# Editing an antibody Fv against Ephrin-A1

The target was the Ephrin receptor-binding domain of Ephrin-A1 from *Xenopus laevis*.

Target sequence: ERHIVFWNSSNYRFMQEDYTVQVQLNDYLDIVCPYYEEGSVAGHTVERYTLFLVDYEEYETCKPKSKDQVRWECNKPFAPHGPEKFCEKFQKFTPFTLGTEFREGRTYYYISKPIHYHGETCMRLRVHVSGRT

Starting Fv, numbered sequentially along each chain: VH: QVQLVESGGGVVQPGRSLRLSCAASGFTDRNYIMHWVRQAPGKGLEWVAVINRFTGLAYSVDSVKGRFTISRDNSKNTLFLQMNSLRAEDTAVYYCAKNIKKGKDYNNMGVWGQGTTVTVSS VL: QSVLTQPPSVSAAPGQKVTISCSGSSSNIGSLTVSWYQQLPGTAPKLLIYDNSKRASGIPDRFSGSKSGTSTTLGITGLQTGDEADYYCGTREEDSALVVFGGGTKLTVL

All structures and outcomes here were predicted by computation, and none was measured in an experiment.

## Round 1: heavy-chain p.Thr55Ser

With p.Thr55Ser in CDR-H2, the binder was predicted to outbind its parent, the starting design. Heavy-chain Thr55 had packed against target Cys122 and shared a backbone-to-backbone hydrogen bond with it. Serine kept the bond without the packing, suggesting that threonine's methyl group was unnecessary. Elsewhere, light-chain Ala97 replaced light-chain Arg92 against target Tyr12. This variant became the parent.

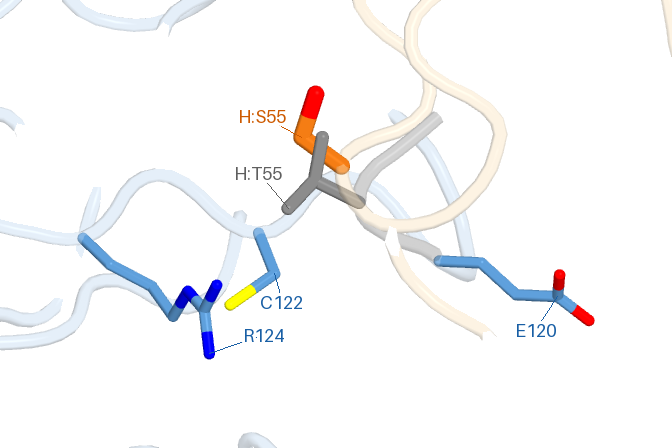
Heavy-chain p.Thr55Ser, with the old side chain gray, the new one orange, and target Glu120, Cys122 and Arg124 blue. Dashes in these pictures mark polar contacts in a single prediction; the description keeps to bonds found in a majority of the models.

## Round 2: heavy-chain p.Asn52Met

According to the prediction, p.Asn52Met in CDR-H2 made the binder far worse at holding the target. Heavy-chain Asn52 had rested against target Met15 and hydrogen-bonded to its backbone. The variant could not be placed reliably on the target, perhaps because methionine is longer and lacks asparagine's polar amide. The edit was dropped.

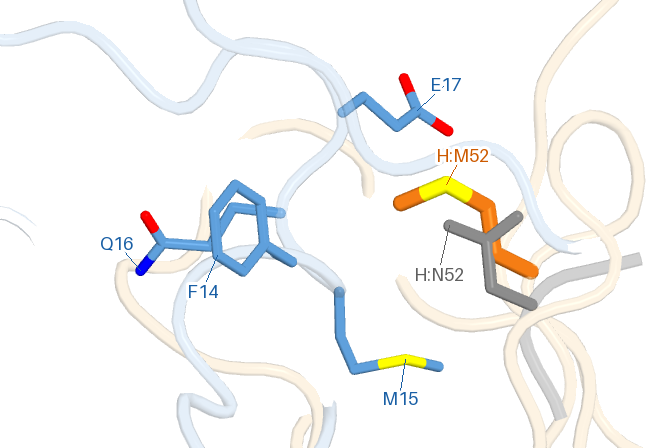
Heavy-chain p.Asn52Met with target Phe14, Met15, Gln16 and Glu17.

## Round 3: heavy-chain p.Asp105His

For p.Asp105His in CDR-H3, predicted affinity was similar to the parent's. Both side chains only grazed target Gln16, so there was apparently little to lose. Shifts elsewhere, including a salt bridge from heavy-chain Arg30 to target Glu17 and reduced packing by heavy-chain Phe54, brought no net change. The parent was retained.

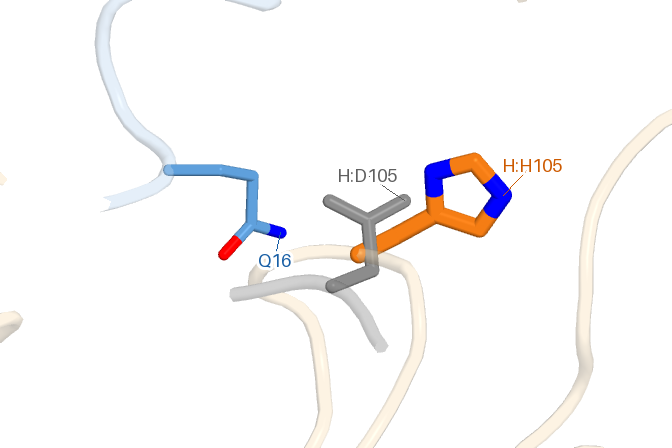
Heavy-chain p.Asp105His with target Gln16.

## Round 4: heavy-chain p.Lys104His

When the CDR-H3 variant p.Lys104His was set against the parent, its modelled binding was indistinguishable. Histidine preserved lysine's backbone hydrogen bond to target Gln16, suggesting that a full positive charge was not required here. The edit was not kept.

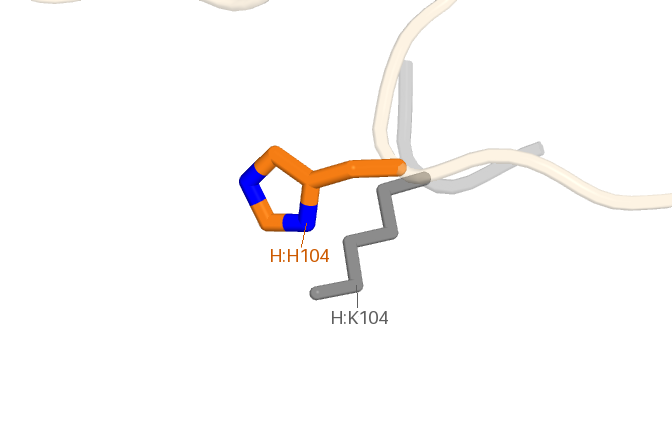
Heavy-chain p.Lys104His, with no target residue near enough to draw.

## Round 5: heavy-chain p.Phe54Tyr

With p.Phe54Tyr in CDR-H2, the binder was predicted to underperform the parent. Heavy-chain Phe54 had lain against target Thr61, Cys62, Cys122 and Arg124. Tyrosine kept only Arg124 of these and met target Glu17 instead. Its hydroxyl may have been poorly suited to the nonpolar surface around the cysteines. Heavy-chain Tyr59 and light-chain Ala97 also lost their packing against target Tyr12. The parent stayed.

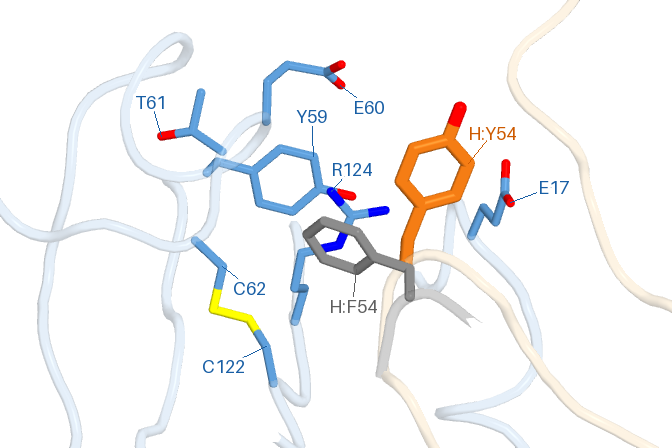
Heavy-chain p.Phe54Tyr with target residues including Glu17, Thr61, Cys62, Cys122 and Arg124.

## Round 6: heavy-chain p.Asn52Trp

The prediction indicated that p.Asn52Trp greatly weakened the binder's hold. As with methionine, no dependable binding arrangement emerged. The bulky indole probably could neither fit beside target Met15 nor reproduce asparagine's hydrogen bond to its backbone. The edit was discarded.

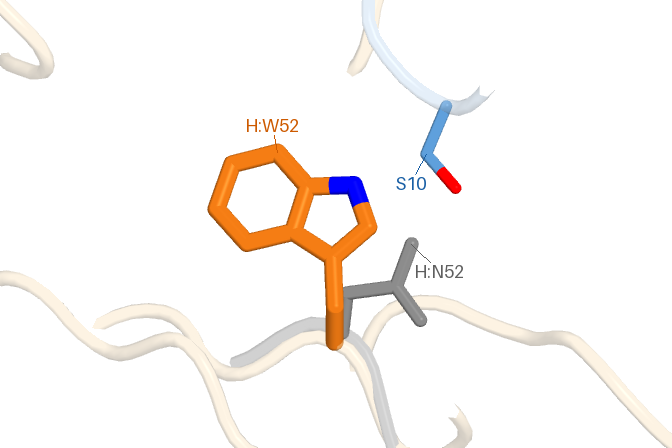
Heavy-chain p.Asn52Trp with target Ser10, the parent overlaid on the variant's pose.

## Round 7: heavy-chain p.Lys104Ser

For p.Lys104Ser, computed affinity was probably lower than the parent's. Serine merely brushed target Gln16, without the backbone hydrogen bond that lysine and histidine had supported. Heavy-chain Tyr59 and light-chain Ala97 also stopped packing against target Tyr12. A larger side chain may have helped to position CDR-H3, and lysine was retained.

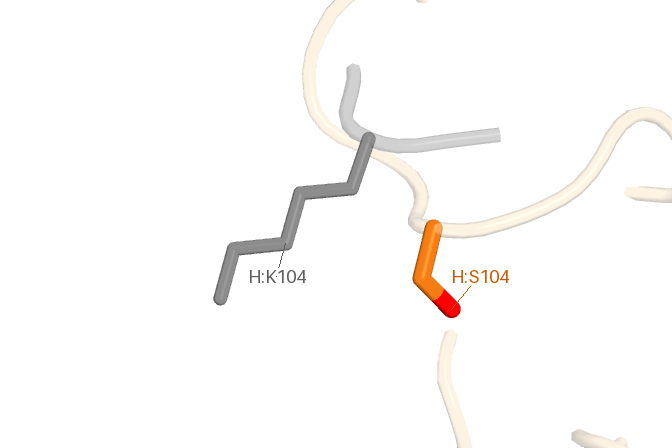
Heavy-chain p.Lys104Ser, with no target residue within drawing range.

## Round 8: light-chain p.Ser96Trp

Compared with the parent, the CDR-L3 variant p.Ser96Trp showed about the same predicted binding. Despite its size, tryptophan only skimmed target Tyr12, as serine had. Target Gln16 exchanged its hydrogen bond with heavy-chain Lys104 for one with heavy-chain Asp105, so the former seemed replaceable. The parent was unchanged.

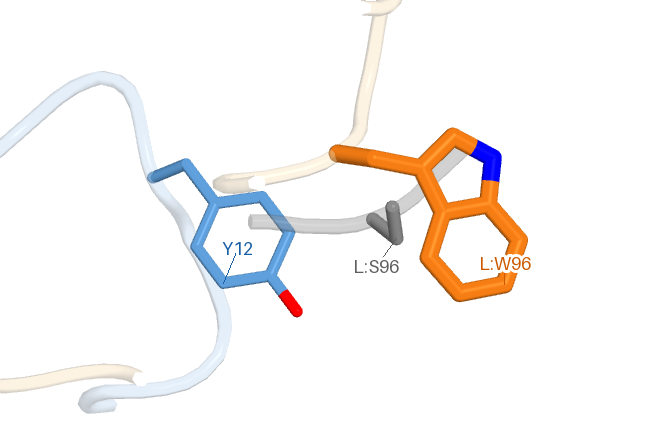
Light-chain p.Ser96Trp with target Tyr12.

## Round 9: heavy-chain p.Asn52Ile

With p.Asn52Ile in place, the binder was expected to fall far short of the parent. Its placement on the target was again uncertain. Isoleucine is much closer to asparagine in size than tryptophan is, so bulk alone was an unlikely explanation. All three replacements lacked the amide, pointing to a need for a compact hydrogen-bonding group beside the backbone of target Met15. Asparagine stayed.

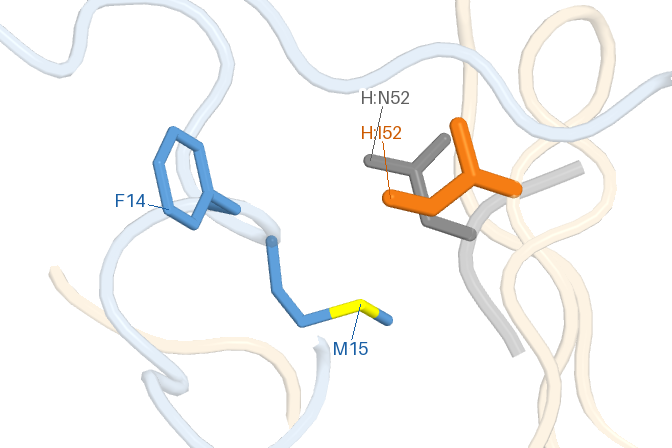
Heavy-chain p.Asn52Ile with target Phe14 and Met15.

## Round 10: heavy-chain p.Phe54Leu

According to the prediction, p.Phe54Leu made the binder better at holding the target. Leucine still packed against target Cys62 and Arg124 but gave up target Thr61 and Cys122, so the contacts alone did not explain the gain. Taken with the tyrosine result, it suggested that this site preferred a smaller nonpolar side chain to an aromatic ring. The variant, carrying p.Thr55Ser as well, became the parent.

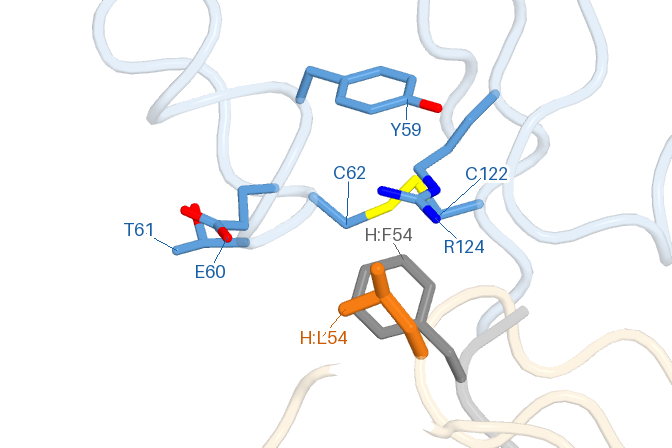
Heavy-chain p.Phe54Leu with target residues including Thr61, Cys62, Cys122 and Arg124.

## Round 11: heavy-chain p.Tyr59Leu

For p.Tyr59Leu in CDR-H2, predicted affinity was far lower than the parent's. Leucine preserved the packing against target Tyr12 and Met15 but, having no hydroxyl, lost the hydrogen bond to the backbone of target Ser9. Heavy-chain Ser55 also lost its backbone bond with target Cys122, and heavy-chain Asn52 its packing against target Met15. New contacts from CDR-H1 and CDR-H3 did not compensate. The tyrosine may therefore have helped to seat the whole of CDR-H2, and it was retained.

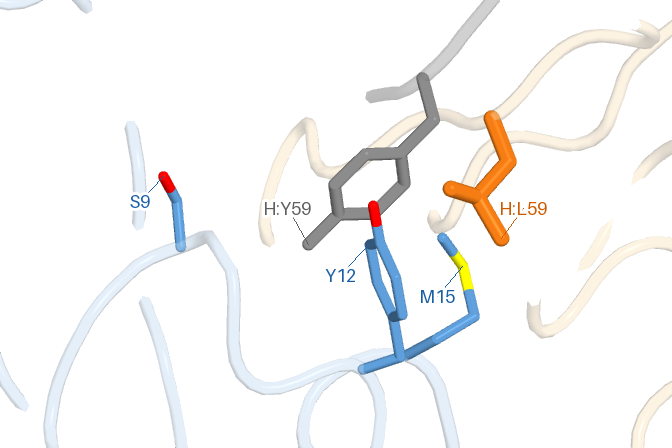
Heavy-chain p.Tyr59Leu with target Ser9, Tyr12 and Met15.

## Round 12: heavy-chain p.Tyr32Lys

Set against the parent, the CDR-H1 variant p.Tyr32Lys was indistinguishable in computed binding. Heavy-chain Tyr32 had packed against target Glu17 and made a backbone hydrogen bond to it. Lysine scarcely reached that residue and formed no salt bridge, despite its complementary charge. Meanwhile, heavy-chain Arg72 gained a salt bridge with target Glu120, and heavy-chain Arg30 lost one with target Glu60. The edit was set aside.

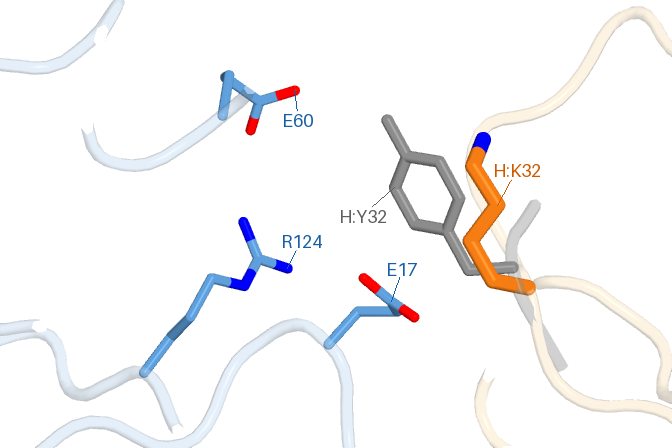
Heavy-chain p.Tyr32Lys with target Glu17, Glu60 and Arg124.

## Round 13: heavy-chain p.Arg30His

With p.Arg30His in CDR-H1, the binder was predicted to match the parent. Arginine's salt bridge with target Glu60 gave way to glancing contact with target Glu17 and Glu60. The bridge apparently contributed little, as is common when water competes for charged groups. The parent was kept.

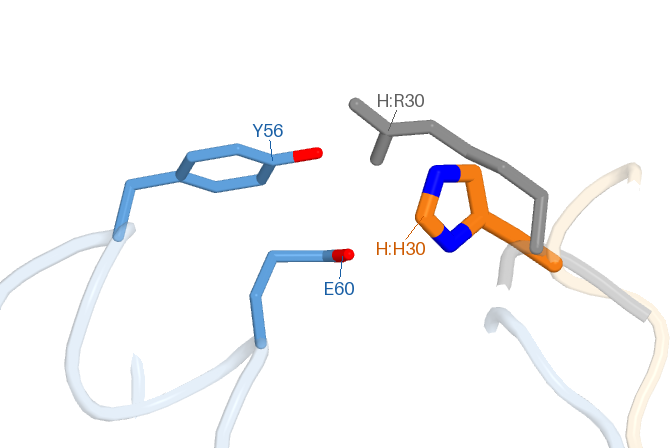
Heavy-chain p.Arg30His with target Tyr56 and Glu60.

## Round 14: light-chain p.Ala97Arg

In the prediction, p.Ala97Arg in CDR-L3 left the binder no better or worse at holding the target. Arginine maintained alanine's packing against target Tyr12 and extended to target Ser10. Heavy-chain Tyr106 and light-chain Arg92 also met target Tyr12, while heavy-chain Leu57 lost contact with target Met123. The extra packing yielded no evident benefit, and alanine remained.

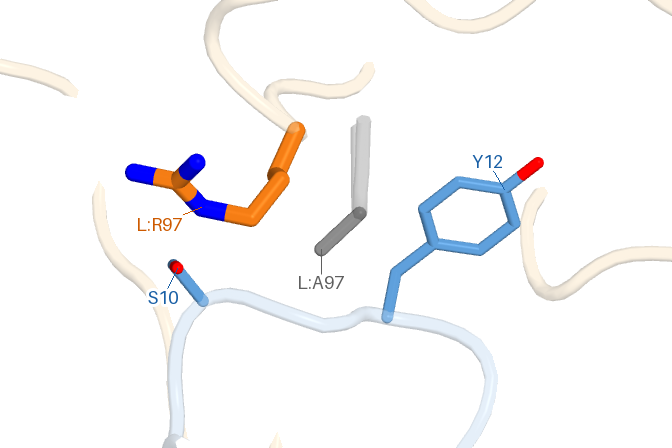
Light-chain p.Ala97Arg with target Ser10 and Tyr12.

## Round 15: heavy-chain p.Asn108Gly

For p.Asn108Gly in CDR-H3, modelled affinity was lower than the parent's. Neither residue touched the target consistently, so direct contacts did not explain the loss. Glycine allows more backbone freedom and may have loosened the loop. The edit was dropped.

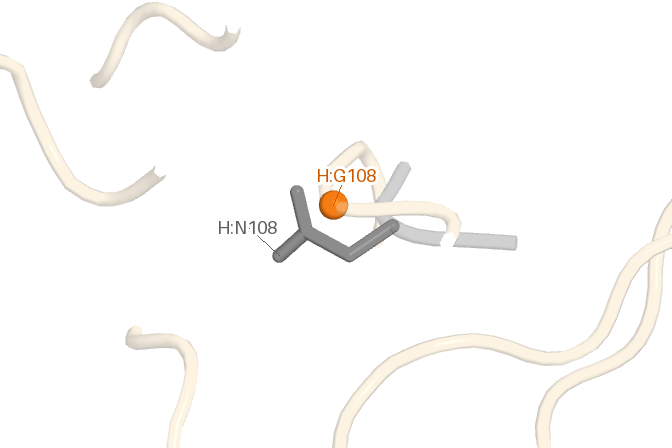
Heavy-chain p.Asn108Gly, with no target residue close enough to show.

## Round 16: heavy-chain p.Tyr32Arg

When the p.Tyr32Arg variant was set against the parent, its predicted binding was superior. Arginine kept tyrosine's packing and backbone hydrogen bond with target Glu17 and added salt bridges to target Glu17 and Glu60. These apparently outweighed the nearby positive charge of target Arg124. Since lysine had brought no gain, arginine's longer reach and broad guanidinium group probably mattered beyond charge alone. The edit was kept.

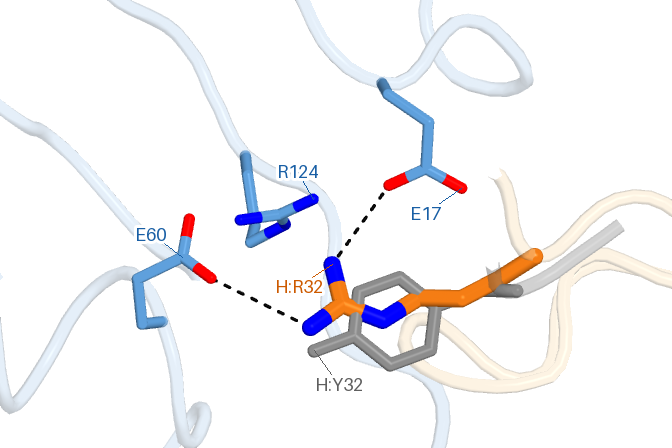
Heavy-chain p.Tyr32Arg with target Glu17, Glu60 and Arg124.

## The resulting design

The best design combined heavy-chain p.Tyr32Arg, p.Phe54Leu and p.Thr55Ser. It was predicted to bind far better than the starting Fv, with moderate confidence in the modelled interface.

Final sequence: VH: QVQLVESGGGVVQPGRSLRLSCAASGFTDRNRIMHWVRQAPGKGLEWVAVINRLSGLAYSVDSVKGRFTISRDNSKNTLFLQMNSLRAEDTAVYYCAKNIKKGKDYNNMGVWGQGTTVTVSS VL: QSVLTQPPSVSAAPGQKVTISCSGSSSNIGSLTVSWYQQLPGTAPKLLIYDNSKRASGIPDRFSGSKSGTSTTLGITGLQTGDEADYYCGTREEDSALVVFGGGTKLTVL

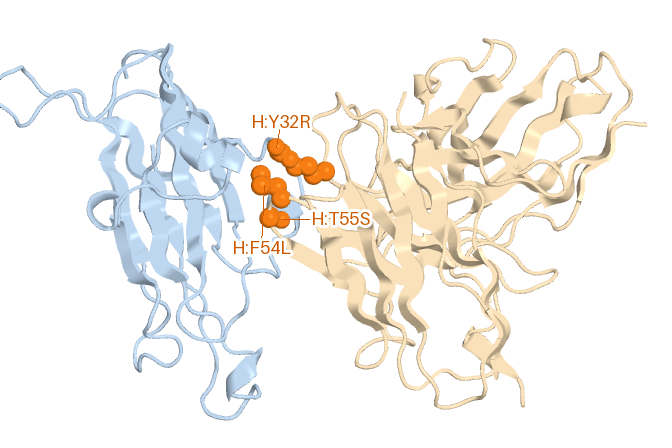
The whole final complex, with the target pale blue, the binder pale orange and the side chains that differ from the start as orange spheres.

## What this target wants from a binder

The predictions favored an interface built around CDR-H2 and target Met15, which was surrounded by heavy-chain Ile33, Val50, Asn52, Leu57, Tyr59 and Tyr106. Of these, only Asn52 and Tyr59 were edited. Both hydrogen-bonded to the target's backbone, and both appeared to need their polar groups. Heavy-chain Ser55 supplied a further backbone bond, to target Cys122, and was preferred to threonine.

Beside this core, the predictions favored leucine at heavy-chain position 54, against target Cys62 and Arg124, and arginine at heavy-chain position 32, bridging target Glu17 and Glu60. The edits tried at heavy-chain positions 30 and 105 and light-chain positions 96 and 97 made little difference.

Within the heavy chain, the predictions argued against hydrophobic replacements for Asn52, leucine at 59, tyrosine at 54, glycine at 108 and probably serine at 104. Overall, they favored well-placed hydrogen bonds and side chains of suitable size over simply adding contacts.